The target is a bacterial chorismate mutase.

Target sequence: MLNLDDVRKSIDEIDSNLIQLLAKRYSICREVAHYKKTNGIPMMQPNRVEEVKGRCARMAEEQSLSGDFARQLYTLIINEACRIEDVIIDGE

Starting minibinder sequence: SDYYLRLTPRRREIIFAFNDKVVAELKKKDDLSPEDRADFEKFSKMYADFKAEGYTEENKATLLELNDMAWDLFERDGFIPPLTV

Predicted structure:
């Protein structure tokens, strides 16, 4: 029998891990942004962004998730990553 | 909407400086593969033509393409790891 309290605890733990992984991802983006700033490299990489979205969509499909959902999710994730890098590179 | 595609005057200045750097560095190389040399010559001509025309809202897509081409050439020479988004 499914215990809803145990399910809620499991989902809460997963959500915590998701946030921690996002924070780690953005920490790496900050390191990269400092490198880009020092070397005069623009934040903008449209072809690389599309490669990441495509790769993540394929990884999602391998896990029986919607590739279209993964593309939308990574649009949000990458827009925030770019905002973070922009603050560092463009002096915001 | 895609935040990273906005081309403020500051972002354009950074892209121009980067494209200039890529041209300058690759002009010094005498060991490019035939494919890399052909790609560099295409980029260099396209960038020179764009500079002569000047930025307008009508040619924004061309500047975005130049930025991608410069990145691809820069990565082939191993200047940075692909940790960018």
């Amino acid at each position: 029998m499914l215990n809803l309290d145990d399910v809620r605890k499991s989902i809460d733990e997963i959500d915590s891990n998701l946030i921690q992984l996002l924070a780690k991802r953005y920490s790496i983006c900050r390191e990269v942004a400092h490198y880009k700033k020092t070397n005069g490299i623009p934040m903008m990489q449209p072809n690389r962004v599309e490669e990441v979205k495509g790769r993540c969509a394929r990884m999602a499909e391998e896990q029986s998730l919607s590739g279209d959902f993964a593309r939308q999710l990574y649009t949000l994730i990458i827009n925030e990553a770019c905002r973070i890098e922009d603050v560092i590179i463009d002096g915001e | 909407s895609d935040y990273y595609l906005r081309l403020t005057p500051r972002r354009r200045e950074i892209i121009f400086a980067f494209n200039d750097k890529v041209v300058a560095e690759l002009k010094k190389k005498d060991d490019l593969s035939p494919e890399d040399r052909a790609d560099f010559e295409k980029f260099s001509k396209m960038y020179a033509d764009f500079k002569a025309e000047g930025y307008t809202e009508e040619n924004k897509a061309t500047l975005l393409e130049l930025n991608d081409m410069a990145w691809d050439l820069f990565e082939r020479d191993g200047f940075i790891p692909p940790l960018t988004v």

All structures and effects on binding described here are computed rather than measured, with each outcome resting on how a predictive model rates the interface.

The first candidate carries I14F, in helix 1 of the binder, and ranks worse than the starting design. Binder I14 rests against target P42, whereas the phenylalanine variant cannot be placed reliably on the target. The ring may be too bulky, but there are no dependable contacts to confirm this. The starting design remains the parent sequence, the best design so far and the basis for the next candidate.

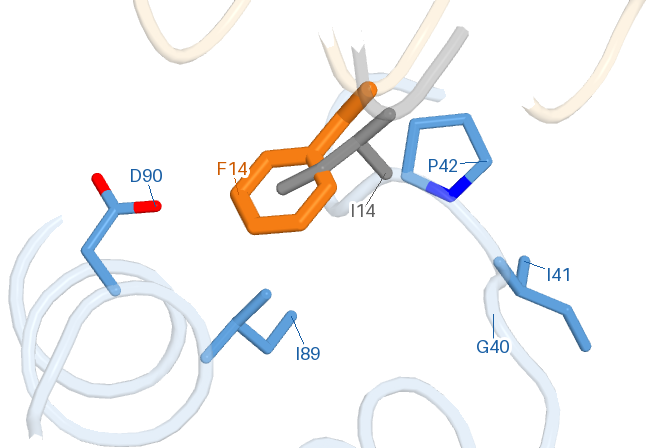
Binder substitution I14F is shown with the old side chain in gray, the new one in orange, and target G40, I41, P42, I89 and D90 in blue. Throughout, dashed lines are the polar contacts of just the one model drawn; some don't hold up in repeat predictions, and the text doesn't count them.

Combining Y3D, K21I and V85I gives a poorer predicted binder. In the parent sequence, Y3 of the N-terminal loop lies against target N79, C82, R83 and D86, hydrogen bonding to N79 and D86. Binder K21 in helix 1 bonds to the target N39 backbone, and the C-terminal V85 touches target R48, V49 and I78. The candidate's placement is uncertain, so repulsion between binder D3 and target D86 is only one possible cause.

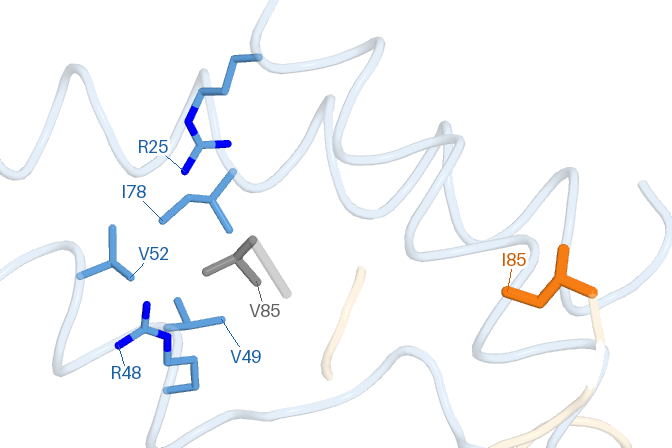
V85I is shown near target R25, R48, V49 and I78, with the variant laid onto the earlier design's pose.

With K21F and L83F, predicted affinity is lower. Phenylalanine cannot reproduce the side-chain hydrogen bond from binder K21 to target N39, and it is bulkier than L83, which meets target V32 from the binder's C-terminal loop. No trustworthy binding geometry emerges, and the two effects cannot be separated.

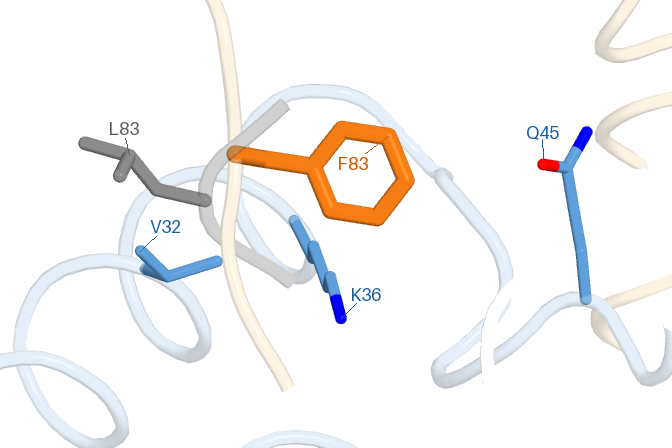
L83F is shown with target V32, K36 and Q45.

The candidate with Y3N, Y4F and L5Y is inferior by the score. These substitutions rewrite the N-terminal loop, where binder Y3 spans target N79 to D86, Y4 contacts target M43, P46, V49 and C82, and L5 touches target P46. The modelled complex is too uncertain to show which change matters.

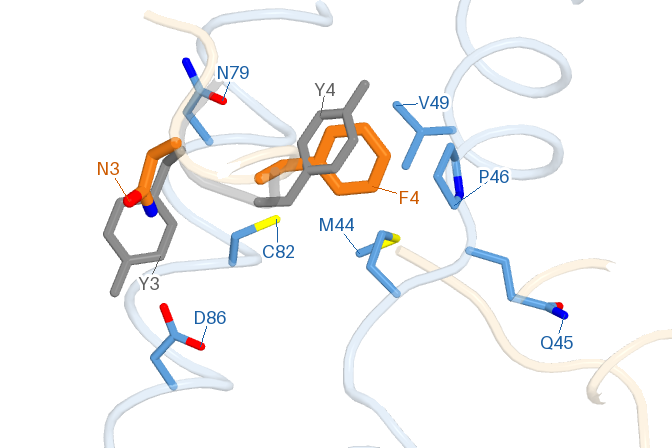
Y4F and Y3N are shown with target P46, V49, N79, C82 and D86.

W71Y, in helix 3 of the binder, ranks far better. The tryptophan lies against target K36, I41 and Q45 and hydrogen bonds to the M44 backbone. Tyrosine keeps the I41 and Q45 contacts but bonds to the backbone of target P42, suggesting that a smaller ring tipped with a hydroxyl suits this target loop. Binder L83 also gains contact with target I41, and V85 with target C82, while binder I80 leaves target Y35. This candidate becomes the parent sequence.

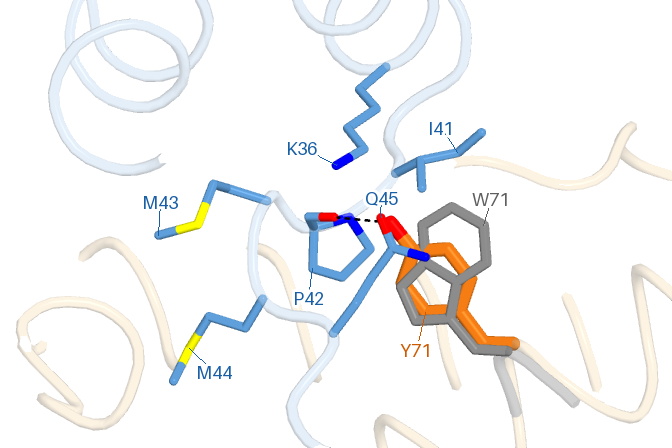
W71Y is shown with target K36, I41, P42, M44 and Q45.

On this background, Y4W is expected to hurt binding. Both rings sit against target P46, V49 and C82, and tryptophan adds target M44 but gives up the tyrosine's hydrogen bond to target E50. Binder L5, R11 and V85 lose their packing against target P46, M44 and C82, respectively. These losses may outweigh a new salt bridge between binder E75 and target R48.

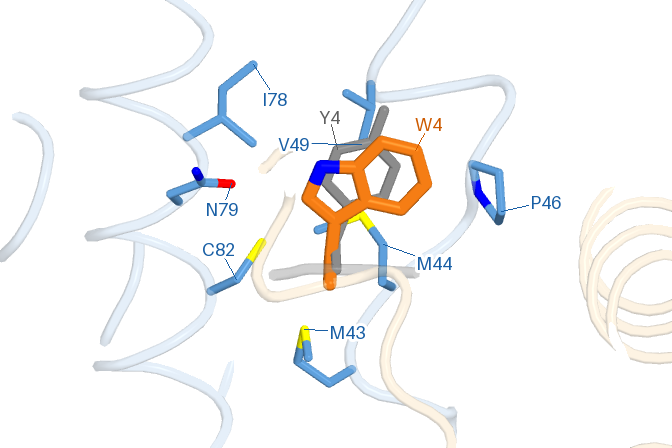
Y4W is shown with target M44, P46, V49 and C82.

Y71F together with L83F yields a poorer predicted binder. Binder F71 contacts target I41, P42 and Q45 but has no hydroxyl for the P42 backbone. Binder F83 spreads over target V32, Y35, K36, I41 and Q45, yet the backbone hydrogen bonds from binder positions 83 and 84 to target Q45 and K36 disappear. Added packing seems not to repay the lost bonds, although either substitution could be responsible.

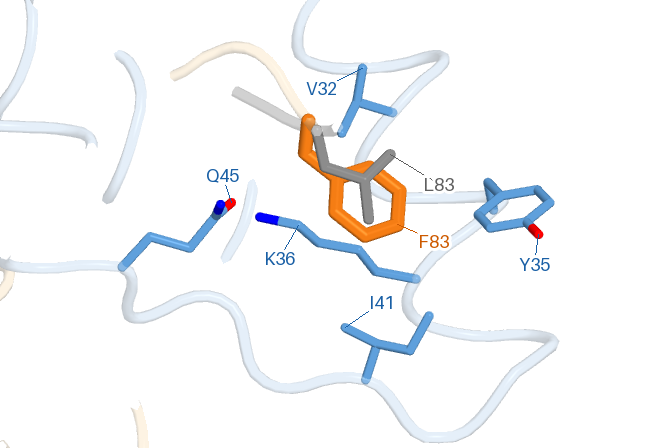
L83F is shown among target V32, Y35, K36, I41 and Q45.

Predicted affinity is lower for V85L. The binder's terminal valine touches target Q45, V49, I78 and C82, while leucine retains only V49 and the backbone hydrogen bond to target R25. The bonds from binder Y71 to target P42 and from binder S1 to target N79 are also lost. The compact, beta-branched valine probably fits this site better than a longer side chain.

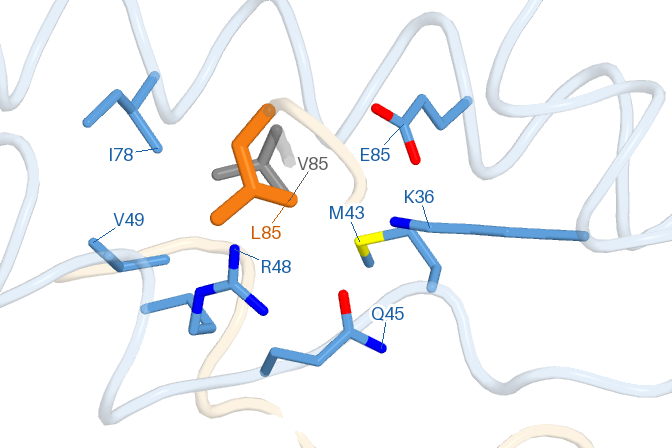
V85L is shown with target Q45, R48, V49 and I78.

K21R ranks about level with the parent sequence and is not adopted. Binder K21 only grazes target N39 in this background, and the longer arginine reaches its backbone with a hydrogen bond. Meanwhile, binder V85 loses contact with target I78. The new bond may be worth little, or the two changes may cancel.

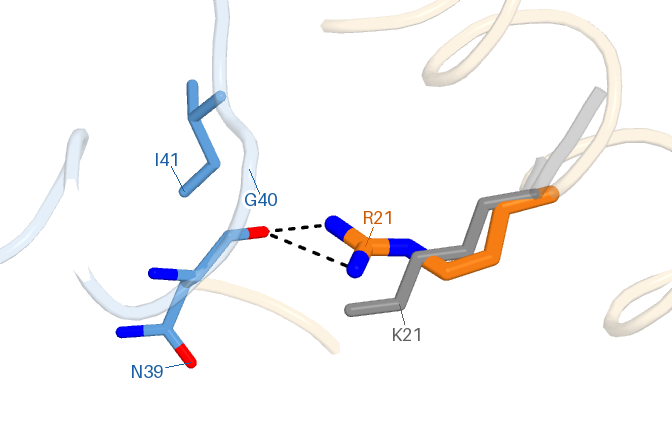
K21R is shown beside target N39, G40 and I41.

The combination of Y71Q, L83Y and V85F is far inferior by the score. Binder Q71 hydrogen bonds to target M44 and Q45 but lacks the tyrosine's contacts with I41 and P42. Binder Y83 loses the leucine's packing against target Y35, K36 and I41, and F85 merely brushes target R25 and V52. The larger rings plausibly unseat the C-terminal loop, though the change at position 71 may also contribute.

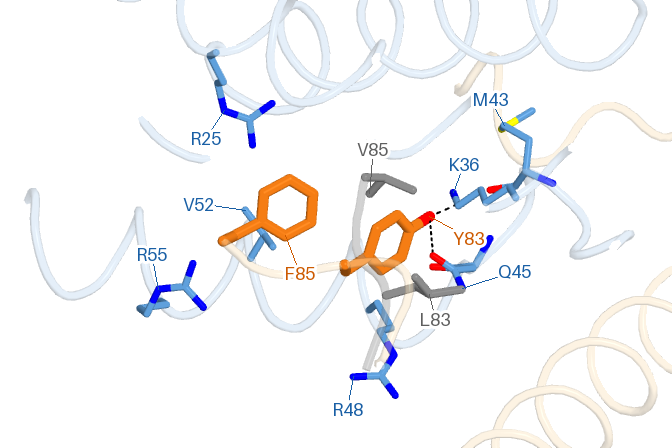
V85F and L83Y are shown near target R25, K36, Q45, R48 and V52, with the old binder laid onto the new pose.

A candidate bearing Y4F, R10Y and T84F is a much poorer predicted binder. Binder F4 keeps target V49 and C82 but loses P46 and the hydrogen bond to E50. In helix 1, Y10 replaces a salt bridge to target D90 with simple packing, and in the C-terminal loop F84 lacks the backbone bond to target K36. Binder S1 and Y3 also release target N79. The combined loss of polar contacts is a likely cause.

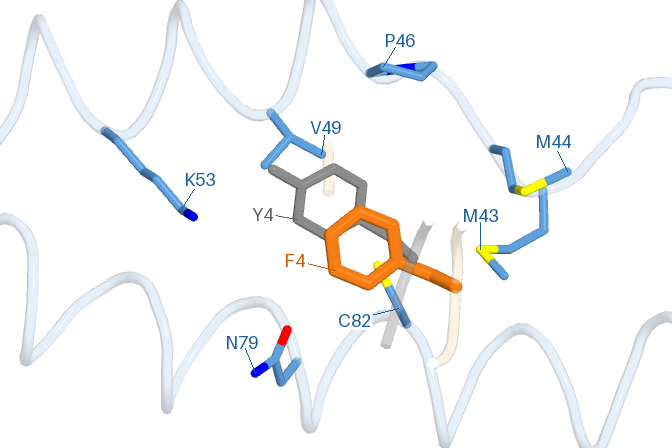
Y4F is shown with target P46, V49, N79 and C82.

I14A, L64W and F79W together rank worse. Binder A14 scarcely reaches target P42, and loop residue 79 goes from a marginal contact with target Y35 to none that persists. In helix 3, W64 settles against target M44 and P46, which leucine only skims. That gain may be outweighed by the loss at P42 and by binder Y3 withdrawing from target N79 and C82.

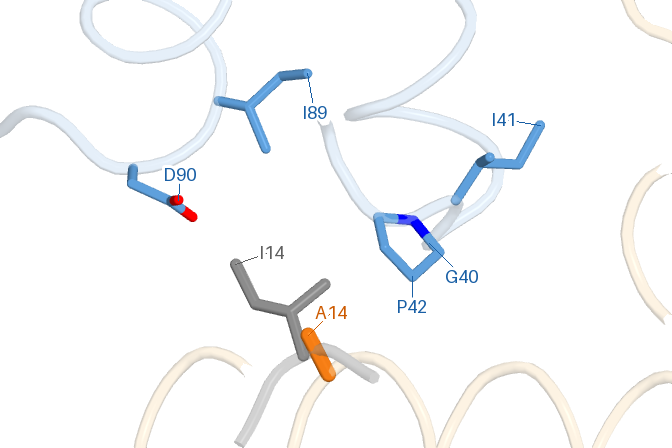
I14A is shown with target I41, P42, I89 and D90.

Pairing Y4W with R11K raises predicted affinity. Binder W4 holds target P46, V49 and C82 without the hydrogen bond to E50. In helix 1, K11 keeps the arginine's contact with target M44 and forms salt bridges to both D86 and D90, while binder R10 gives up its own bridge to D90. Binder I15 gains target M44, and T84 gains a backbone bond to target Q45. Since Y4W alone ranks worse on the same background, R11K appears to make the difference, perhaps by better engaging the acidic pair. Both substitutions enter the parent sequence.

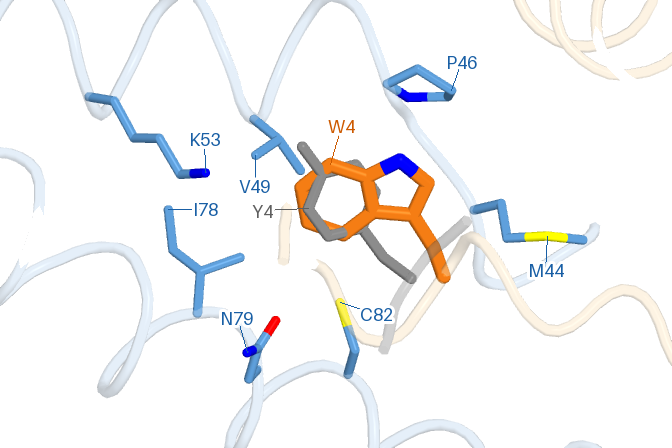
Y4W is shown with target P46, V49, K53 and C82.

Y71V is inferior to the new parent sequence by the score. Valine only just reaches target Q45 and supplies neither the packing against I41 nor the hydrogen bond to P42. Binder L83 and T84 also lose backbone bonds to target Q45 and K36, respectively, which suggests that the tyrosine helps to support the binder's C-terminal loop.

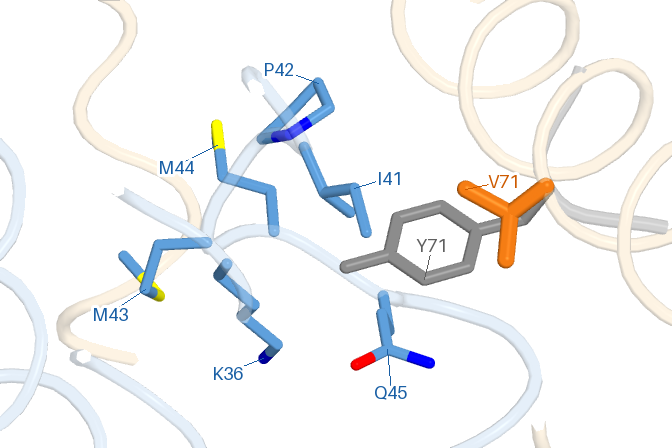
Y71V is shown with target K36, I41, P42 and Q45.

Introducing R10H, N67D and L83F is expected to hurt binding greatly. Binder H10 makes closer contact with target D90 than the arginine does. In helix 3, D67 stays against target P42 but loses the hydrogen bond to the M44 backbone, possibly because aspartate lacks the amide donor. Binder F83 keeps target V32 and Y35 but loses K36, I41 and the backbone bond to Q45. The bond from binder Y71 to target P42 also goes, and no single substitution can be blamed.

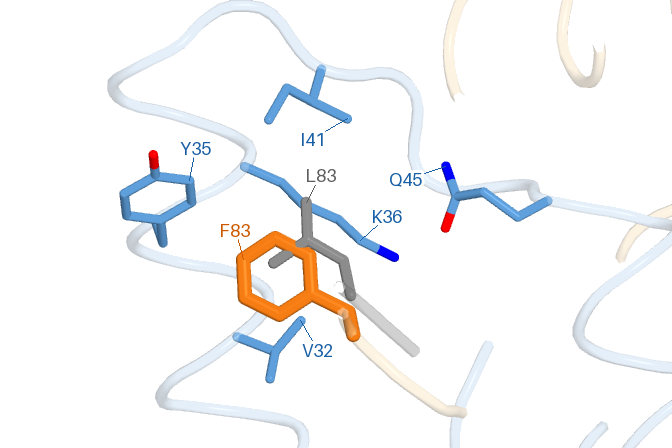
L83F is shown alongside target V32, Y35, K36, I41 and Q45.

The candidate with N19L, K21R and D77N is a better predicted binder, and all three substitutions are carried forward. Binder R21 hydrogen bonds to the target N39 backbone, as it does in the earlier, neutral K21R candidate. Binder positions 19 in helix 1 and 77 in helix 3 make no lasting target contact before or after, and binder K11 and I15 lose their packing against target M44. The contacts do not explain the improvement, which might arise within the binder's own fold.

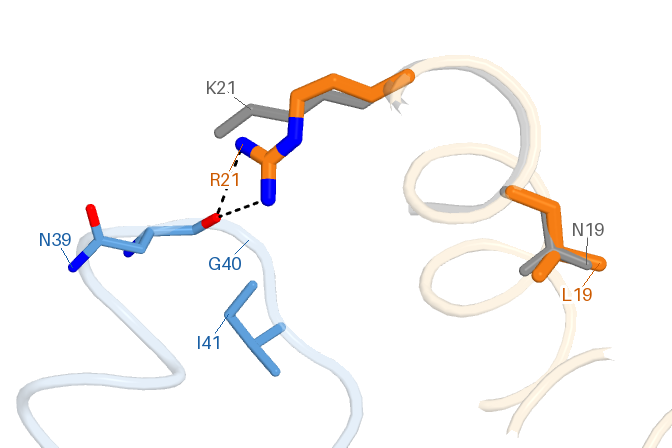
K21R and N19L are shown with target N39, G40 and I41.

P81D, in the binder's C-terminal loop, ranks far worse. Proline rests against target Y35, whereas aspartate makes a backbone hydrogen bond to it instead. Nearby, binder T84 loses its hydrogen bonds to target K36, Q45 and R48. The proline ring probably offers both a nonpolar face for Y35 and the rigidity that keeps the loop aligned, and it is retained.

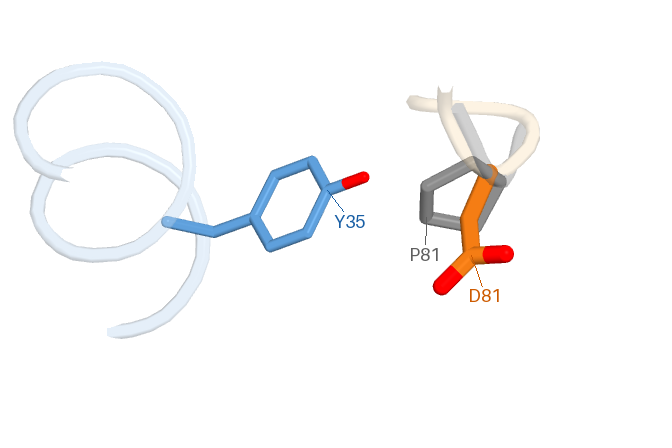
P81D is shown next to target Y35.

The best design overall carries Y4W, R11K, N19L, K21R, W71Y and D77N. It ranks far better than the starting design, and its interface is predicted with confidence.

Final sequence: SDYWLRLTPRKREIIFAFLDRVVAELKKKDDLSPEDRADFEKFSKMYADFKAEGYTEENKATLLELNDMAYDLFERNGFIPPLTV

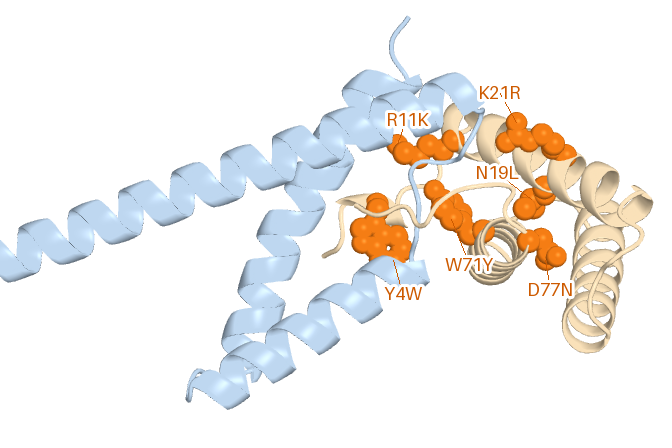
The whole final complex is shown with the target in pale blue, the binder in pale orange, and the side chains that differ from the start as orange spheres.

For this target, the predictions favor a binder that both covers the loop from I41 to Q45 and hydrogen bonds to its backbone. The clearest preference is for tyrosine at binder position 71, which combines ring packing with a bond to target P42 and outranks both tryptophan and valine. Around it, the best design has nonpolar I14, I15 and F18 against target P42 and the amide of N67 at the target M44 backbone. Near the binder's N-terminus, the favored arrangement has Y3 along target N79 to D86, an aromatic residue at position 4 against target P46, V49 and C82, and lysine at position 11 opposite target D86. Tryptophan at position 4 is supported only alongside that lysine, and binder L19, R21 and N77 only as a group.

In the binder's C-terminal loop, the predictions favor proline at 81 against target Y35, leucine at 83 against target V32, Y35 and K36, a hydrogen-bonded threonine at 84, and a compact valine at 85 near target C82. They argue against phenylalanine at binder position 14, aspartate at 81 and leucine at 85. Aromatic residues at binder positions 83 to 85 also look best avoided, although each is tested only together with other substitutions.